Target: DUF6916 domain-containing protein from a Caldilineaceae bacterium.

Target sequence: MPVLDNFTSTDFSAHINQPFLLELESLPPILLQLRAVQKLDNNEKTRPAYQQGPFAVVFNGPLRPILPQQVYSVQHPTMGQLQLLFTPIGPSGASMQYKATLV

Starting binder, a 91-residue minibinder: MKLKEILDKAIVIKPKKGHKVEIYLDKEGKLLVETFLLDEKGKWELFSESYVPNPGSLEISKKFFKAILESVKFYLSDNGEEPYEKYFENN

In silico complex, binder last:
Amino acid sequence: MPVLDNFTSTDFSAHINQPFLLELESLPPILLQLRAVQKLDNNEKTRPAYQQGPFAVVFNGPLRPILPQQVYSVQHPTMGQLQLLFTPIGPSGASMQYKATLV
Amino acid sequence: MKLKEILDKAIVIKPKKGHKVEIYLDKEGKLLVETFLLDEKGKWELFSESYVPNPGSLEISKKFFKAILESVKFYLSDNGEEPYEKYFENN
Repeated sequence: MPVLDNFTSTDFSAHINQPFLLELESLPPILLQLRAVQKLDNNEKTRPAYQQGPFAVVFNGPLRPILPQQVYSVQHPTMGQLQLLFTPIGPSGASMQYKATLV
Repeated sequence: MKLKEILDKAIVIKPKKGHKVEIYLDKEGKLLVETFLLDEKGKWELFSESYVPNPGSLEISKKFFKAILESVKFYLSDNGEEPYEKYFENN
């Protein structure tokens, strides 16, 4: 299955707060907003400096529907089409939050 | 075309009777999505508010913007809730 390639945490950080559209097969796309980019590797001493460490991106979406954990096609005006494994984190204020982990 | 230039004033959507959704930039440049309900006296009362912070100079197509509006309309209406709940039930 295709997975997001060649995008770095810096690439996503340039688009914080911007709209993304999550595509669904038989429903209108879901509007998401990129809220955070989180580096996940606390052991940078064990990683060669030339390698991108793992990171997560957090999206806000509508409170409903709650998207199950799976890979979704997501579109952004600049980044194009992305394939992201979304995991629901839970509600936060008026939004449902999702995390996608990338390497 | 920048999102700010598209939304230089409120866009009003009425997904069903007695419901109004306004999408606009507030004075701080934040993209707001507000839902109003019509009361018995014909006055619109604010029911809910969601922020999509302004992306600044992000350029979007009219197709992408229309998809944003369709998304807001569908997922805030009665017509959207029941079908998508069935769509996401795991078997």

All structures and effects on binding described here were computed, and none was measured.

## Round 1

F47Y/A67R left predicted affinity about the same, and the starting design remained the reference. On the binder's first helix, R67 reached further than alanine, lying against target L21 and P29 and forming a salt bridge with target E23. Binder strand position 47 made no lasting contact with either ring. Small contact losses elsewhere may have offset the new charge pair.

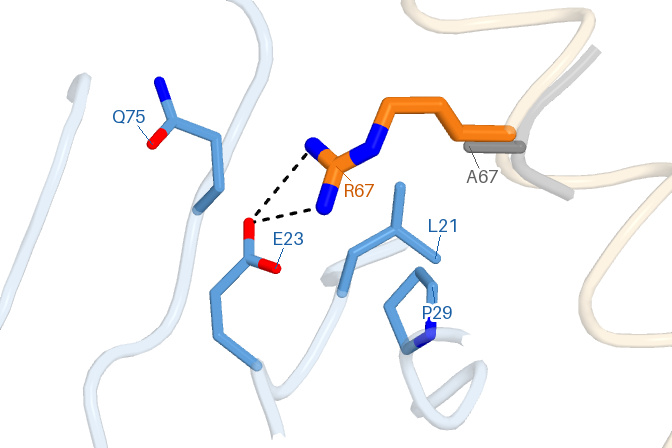
A67R near target L21, E23, P29 and Q75, with the old side chain gray, the new one orange and target residues blue. The close-ups each come from a single predicted structure, whose polar contacts are dashed; the text counts only contacts that most of the models share.

## Round 2

P53R/I68Q ranked worse and was dropped. The binder docked differently, and its loop position 53 traded contact with target N17 for a backbone hydrogen bond to target Q33. Q68, in the first helix, still met target P19 and L31, but a polar amide probably suited that nonpolar patch less well than isoleucine.

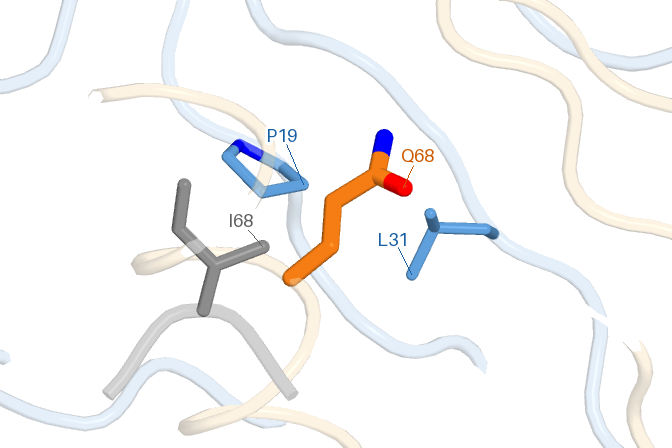
I68Q near target P19 and L31, with the old binder laid onto the new pose.

## Round 3

P83I/F88L ranked better and became the reference. Both edits lay in the binder's second helix. Position 83 only grazed target L27 before and after, while L88 did not steadily hold the contacts that F88 had made with target P65, L67 and P68. The contacts did not explain the gain, although replacing proline may have favored the helix.

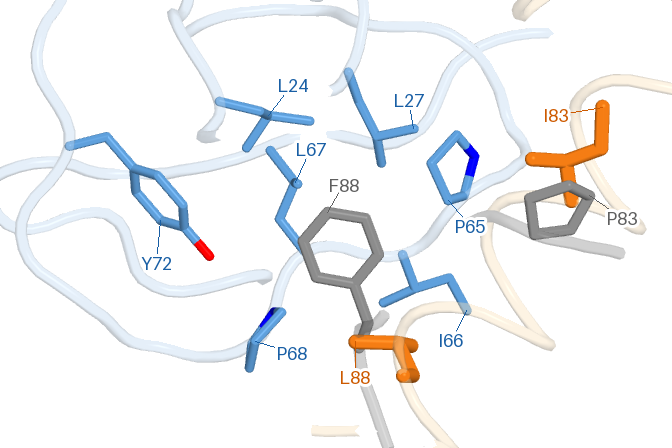
F88L and P83I near target L27, P65, L67 and P68.

## Round 4

With F47Y/S71A, predicted affinity decreased, and the pair was set aside. Binder S71, in the first helix, had hydrogen-bonded to the backbone of target P29 and L31, which an alanine side chain cannot do. The pose changed, taking binder position 47 from target A94 to L27 and P65. Neither edit could be blamed alone.

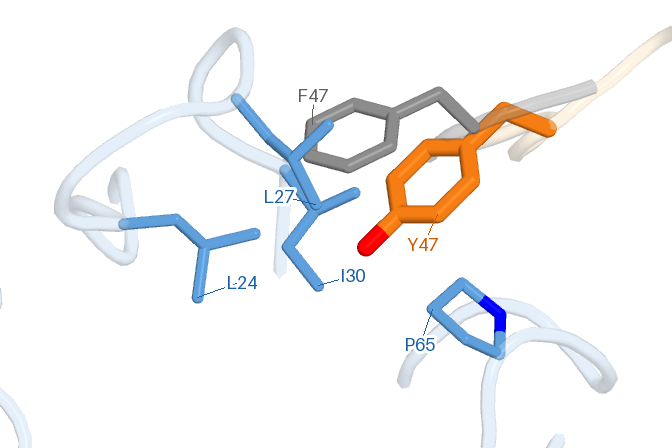
F47Y near target L24, L27, I30 and P65, with the old binder laid onto the new pose.

## Round 5

E70N/Y87I was expected to be a weaker binder and was not kept. Binder Y87 had rested against target L27, whereas I87 found no lasting partner. In the altered pose, binder position 70 moved from target P28 to P77. Losing the ring may have loosened the second helix's hold on the leucine-bearing loop.

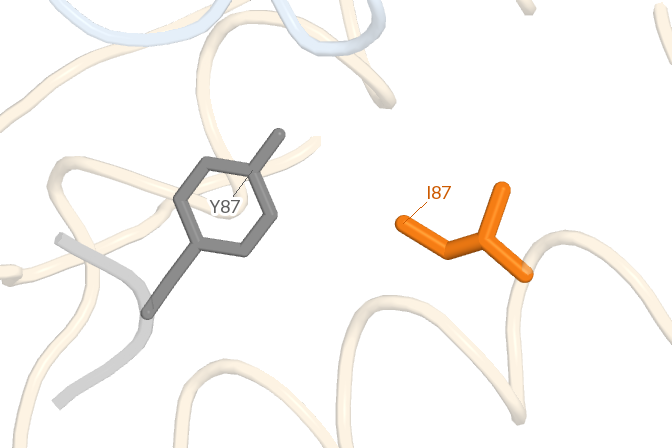
Y87I, with the old binder laid onto the new pose and no target residue close enough to draw.

## Round 6

S48A/Y84R ranked far worse and was discarded. No reliable placement of the binder emerged. Its strand residue S48 had only brushed target Q33, but Y84 in the second helix had covered target L27 and P65. Putting a charge on that nonpolar surface seemed the likelier cause.

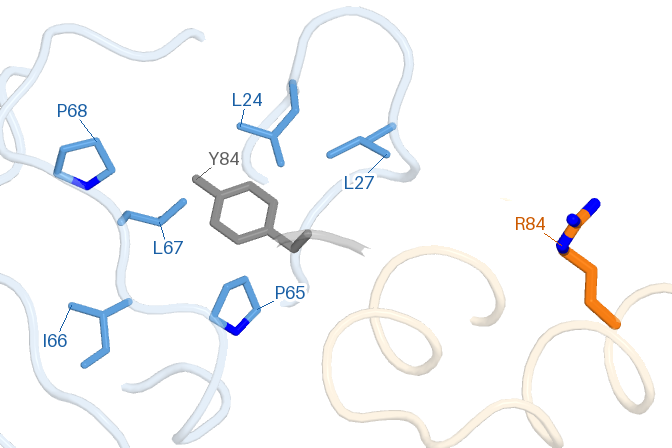
Y84R near target L24, L27, P65 and L67, with the variant laid onto the earlier design's pose.

## Round 7

Predicted affinity fell sharply with F47Y/F64I, so the reference stood. The variant could not be docked with confidence. Binder F47 had touched target A94, while F64 in the first helix had sat among target P19, L21, H76 and P77. The smaller, branched isoleucine probably could not cover this site as a flat ring did, though F47Y may have contributed.

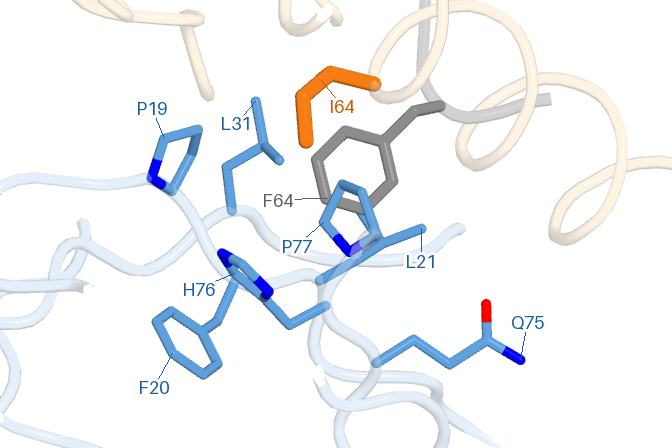
F64I near target P19, L21, Q75, H76 and P77.

## Round 8

I68Q/Y84I was expected to be a much weaker binder and was dropped. It too lacked a dependable pose. The edits disturbed both binder helices, replacing I68 against target L31 and Y84 against target L27 and P65. Nonpolar character alone may not have been enough at position 84, but the glutamine had also appeared in the setback of round 2.

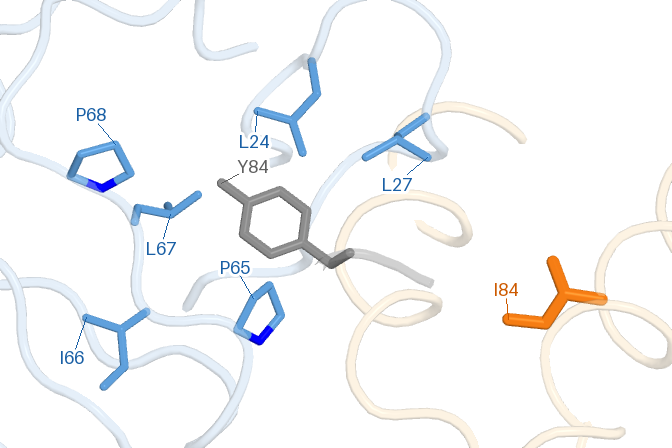
Y84I near target L24, L27, P65 and L67, with the variant laid onto the earlier design's pose.

## Round 9

L76I/E81Q ranked about level with the reference and was not adopted. In the second helix, binder Q81 stayed against target R64 and added a hydrogen bond to its backbone, while binder Y84 gained one to the backbone of target I66. Binder position 76 lost its faint contact with target P62. The added hydrogen bonds brought no evident net benefit.

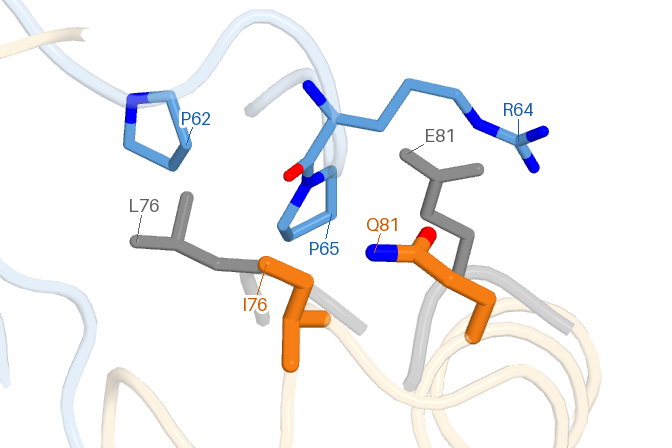
E81Q and L76I near target P62, R64 and P65.

## Round 10

A67R/Y75Q increased predicted affinity, and both first-helix edits were carried forward. Binder R67 again paired with target E23 and lay across target L21 and P29. Binder Y75 had contacted target P28, I30 and P65, with a hydrogen bond to the P28 backbone. Q75 instead met target P62 and hydrogen-bonded to the backbone of target R64, and the pose shifted.

Since A67R had brought no gain alongside F47Y, removing the bulky tyrosine may have let the binder settle better, although neither edit was tested alone.

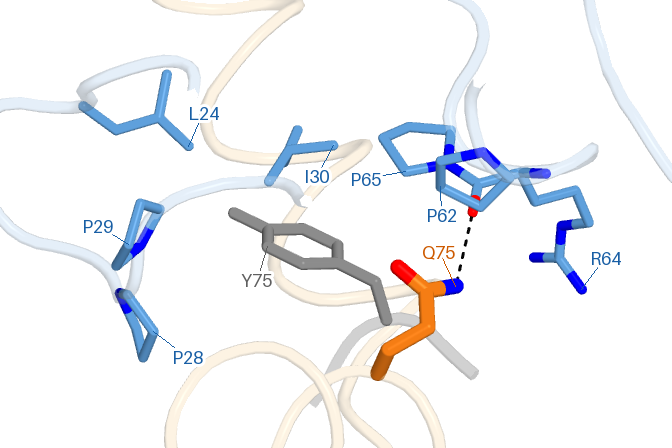
Y75Q near target P28, I30, P62, R64 and P65.

## Round 11

V52L/L58S ranked much worse and was rejected. Binder L58, in the first helix, had leaned on target Q18 and P19, and the small, polar serine kept no hold there. The binder took a different pose, with strand position 52 against target L31 instead of N17. Both the lost nonpolar surface and the added bulk in the strand could have unseated it.

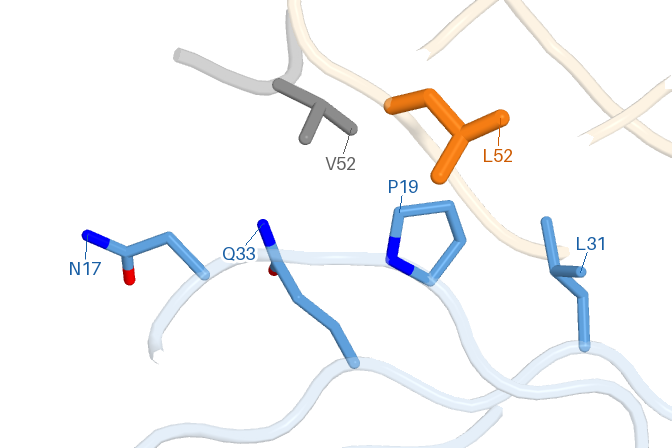
V52L near target N17, P19, L31 and Q33.

## Round 12

S71Q/E81F caused a large decrease in predicted affinity and was not retained. Binder Q71 pressed against target P29, I30 and L31 without the serine's hydrogen bonds to the backbone, and may have been too long for this space. Binder F81 still touched target R64 but could not form the salt bridge that E81 made in this reference. Either change could have outweighed the contacts gained elsewhere.

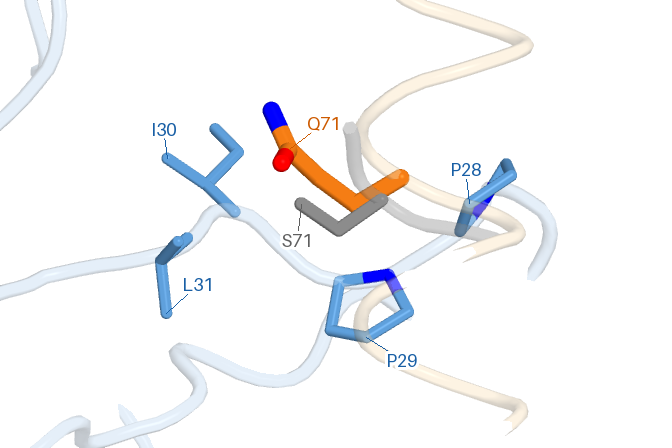
S71Q near target P28, P29, I30 and L31.

## Round 13

V52E/L88S was expected to bind far more weakly, leaving the reference in place. By this stage binder L88 lay against target P65, L67 and P68, and serine lost that patch as the pose changed. Binder E52 only skimmed target Q33, where valine had met N17. Both positions probably preferred nonpolar side chains, but their effects could not be separated.

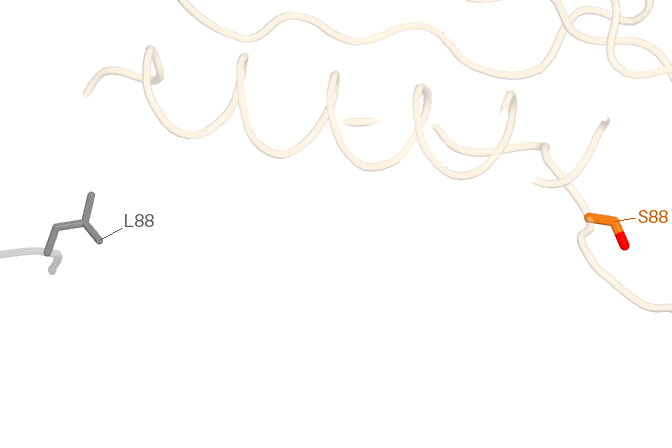
L88S, with the old binder laid onto the new pose and no target residue close enough to draw.

## Round 14

R67K/I83Q made little difference to predicted affinity and was not carried forward. Binder K67 kept contact with target L21 but lost P29 and the E23 salt bridge. Binder Q83 touched target L27 more lightly than isoleucine had, while binder F74 gained contact with that leucine. The salt bridge therefore appeared dispensable.

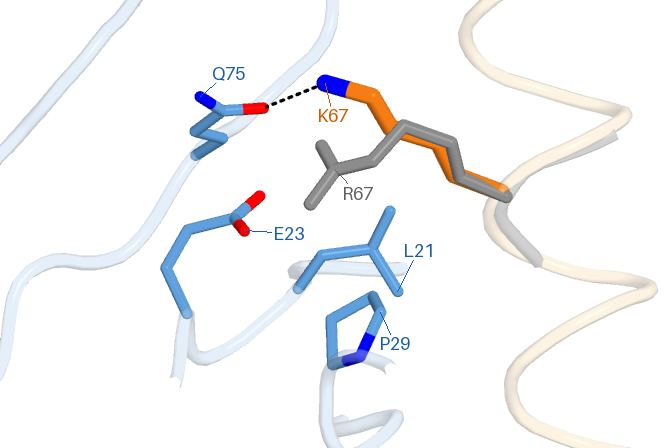
R67K near target L21, E23, P29 and Q75.

## Round 15

I68P/E70L ranked far below the reference and was discarded. Binder I68 had contacted target P19, L21 and L31, and binder E70 had contacted target P28. In the new pose, neither replacement engaged the target consistently. Proline lacks the backbone NH needed within a helix, so it plausibly distorted the first helix as well as removing nonpolar bulk.

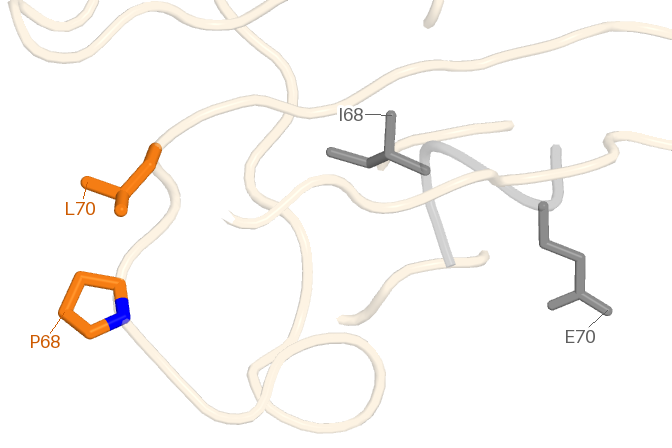
I68P and E70L, with the old binder laid onto the new pose and no target residue close enough to draw.

## Round 16

With E59K/E82F, the ranking was essentially unchanged, as was the reference. Binder position 59, in the first helix, remained at the fringe near target P77 despite the charge reversal. Position 82, in the second helix, lost a glancing contact with target R64. Both were probably too peripheral to matter much.

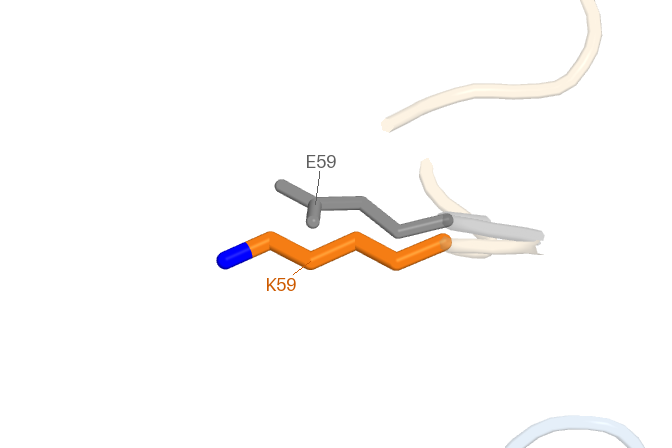
E59K, with no target residue close enough to draw.

## Round 17

Q75L/I83M was expected to bind about as well as the reference and was not taken up. Binder L75 kept contact with target P62 but gave up the hydrogen bond to the R64 backbone, and binder M83 only brushed target L27. This suggested that any benefit of glutamine at binder position 75 owed more to its size than to its hydrogen bond.

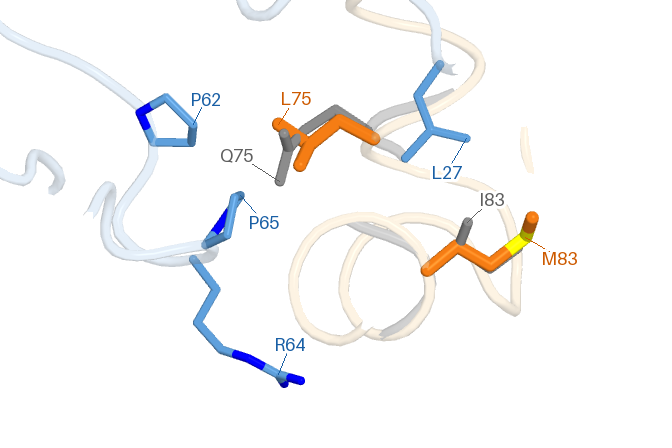
Q75L and I83M near target L27, P62, R64 and P65.

## Round 18

F64W/S71A greatly increased predicted affinity and became the reference. Binder W64 met the same target residues as phenylalanine, L21, Q75, H76 and P77, presumably covering them more fully with its larger ring system. Binder A71 stayed against target P29 without the serine's hydrogen bonds. The binder's strand also engaged further, with F47 touching target A94, the E49 backbone bonding to target Q33, and S50 bonding to the backbone of target N17. Binder L58 lost its contacts with target Q18 and P19.

S71A had accompanied a decline in round 4, making tryptophan the likelier driver, but the partner edit and background differed.

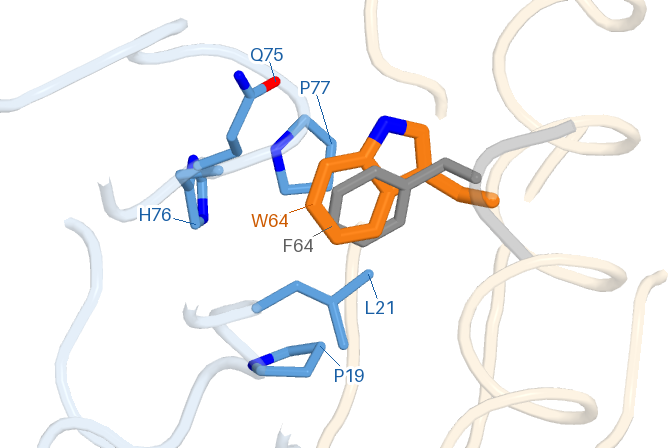
F64W near target P19, L21, Q75, H76 and P77.

## The final design

The round 18 design was the best overall and ranked far better than the start, with a confidently predicted interface. It carried F64W/A67R/Y75Q/S71A in the first helix and P83I/F88L in the second.

Final sequence: MKLKEILDKAIVIKPKKGHKVEIYLDKEGKLLVETFLLDEKGKWELFSESYVPNPGSLEISKKWFKRILEAVKFQLSDNGEEIYEKYLENN

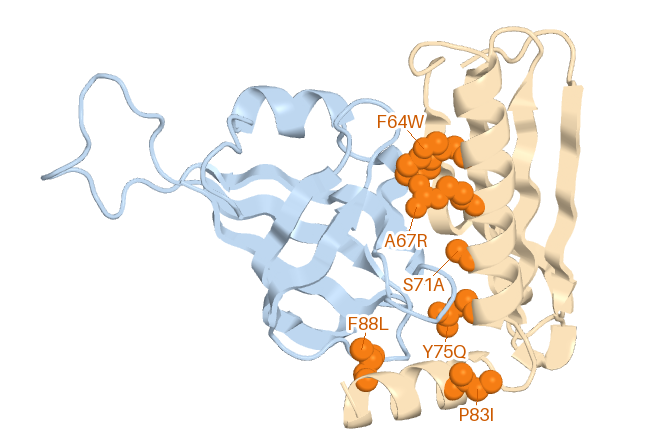
The whole final complex, with the target pale blue, the binder pale orange and side chains that differ from the start as orange spheres.

## What the target wants

The predictions favored nonpolar coverage of the target's leucine- and proline-rich surface by both helices, though paired edits made each preference an inference. In the first helix, they favored a large aromatic at binder position 64 against target L21, H76 and P77, and isoleucine at 68 against target P19 and L31. A small residue suited binder position 71, beside target P29. Glutamine and leucine served about equally at binder position 75, near target P62.

In the second helix, they favored keeping binder Y84 and Y87. In the final model, both covered target L24 and L27 and hydrogen-bonded to that loop's backbone. A nonpolar side chain at binder position 88 suited target P65, L67 and P68. On the binder's strand, V52 lay against target P19 and P77, with E49 and S50 providing hydrogen bonds.

Binder R67 paired with target E23, and binder E81, E82 and E85 with target R64, but salt bridges alone were a poor guide to ranking. Binder positions 59, 76, 82 and 83 tolerated substitution. The predictions argued against losing the rings at binder positions 64, 84 and 87, placing polar residues at 52, 58, 68 or 88, enlarging 71, or putting proline inside the first helix.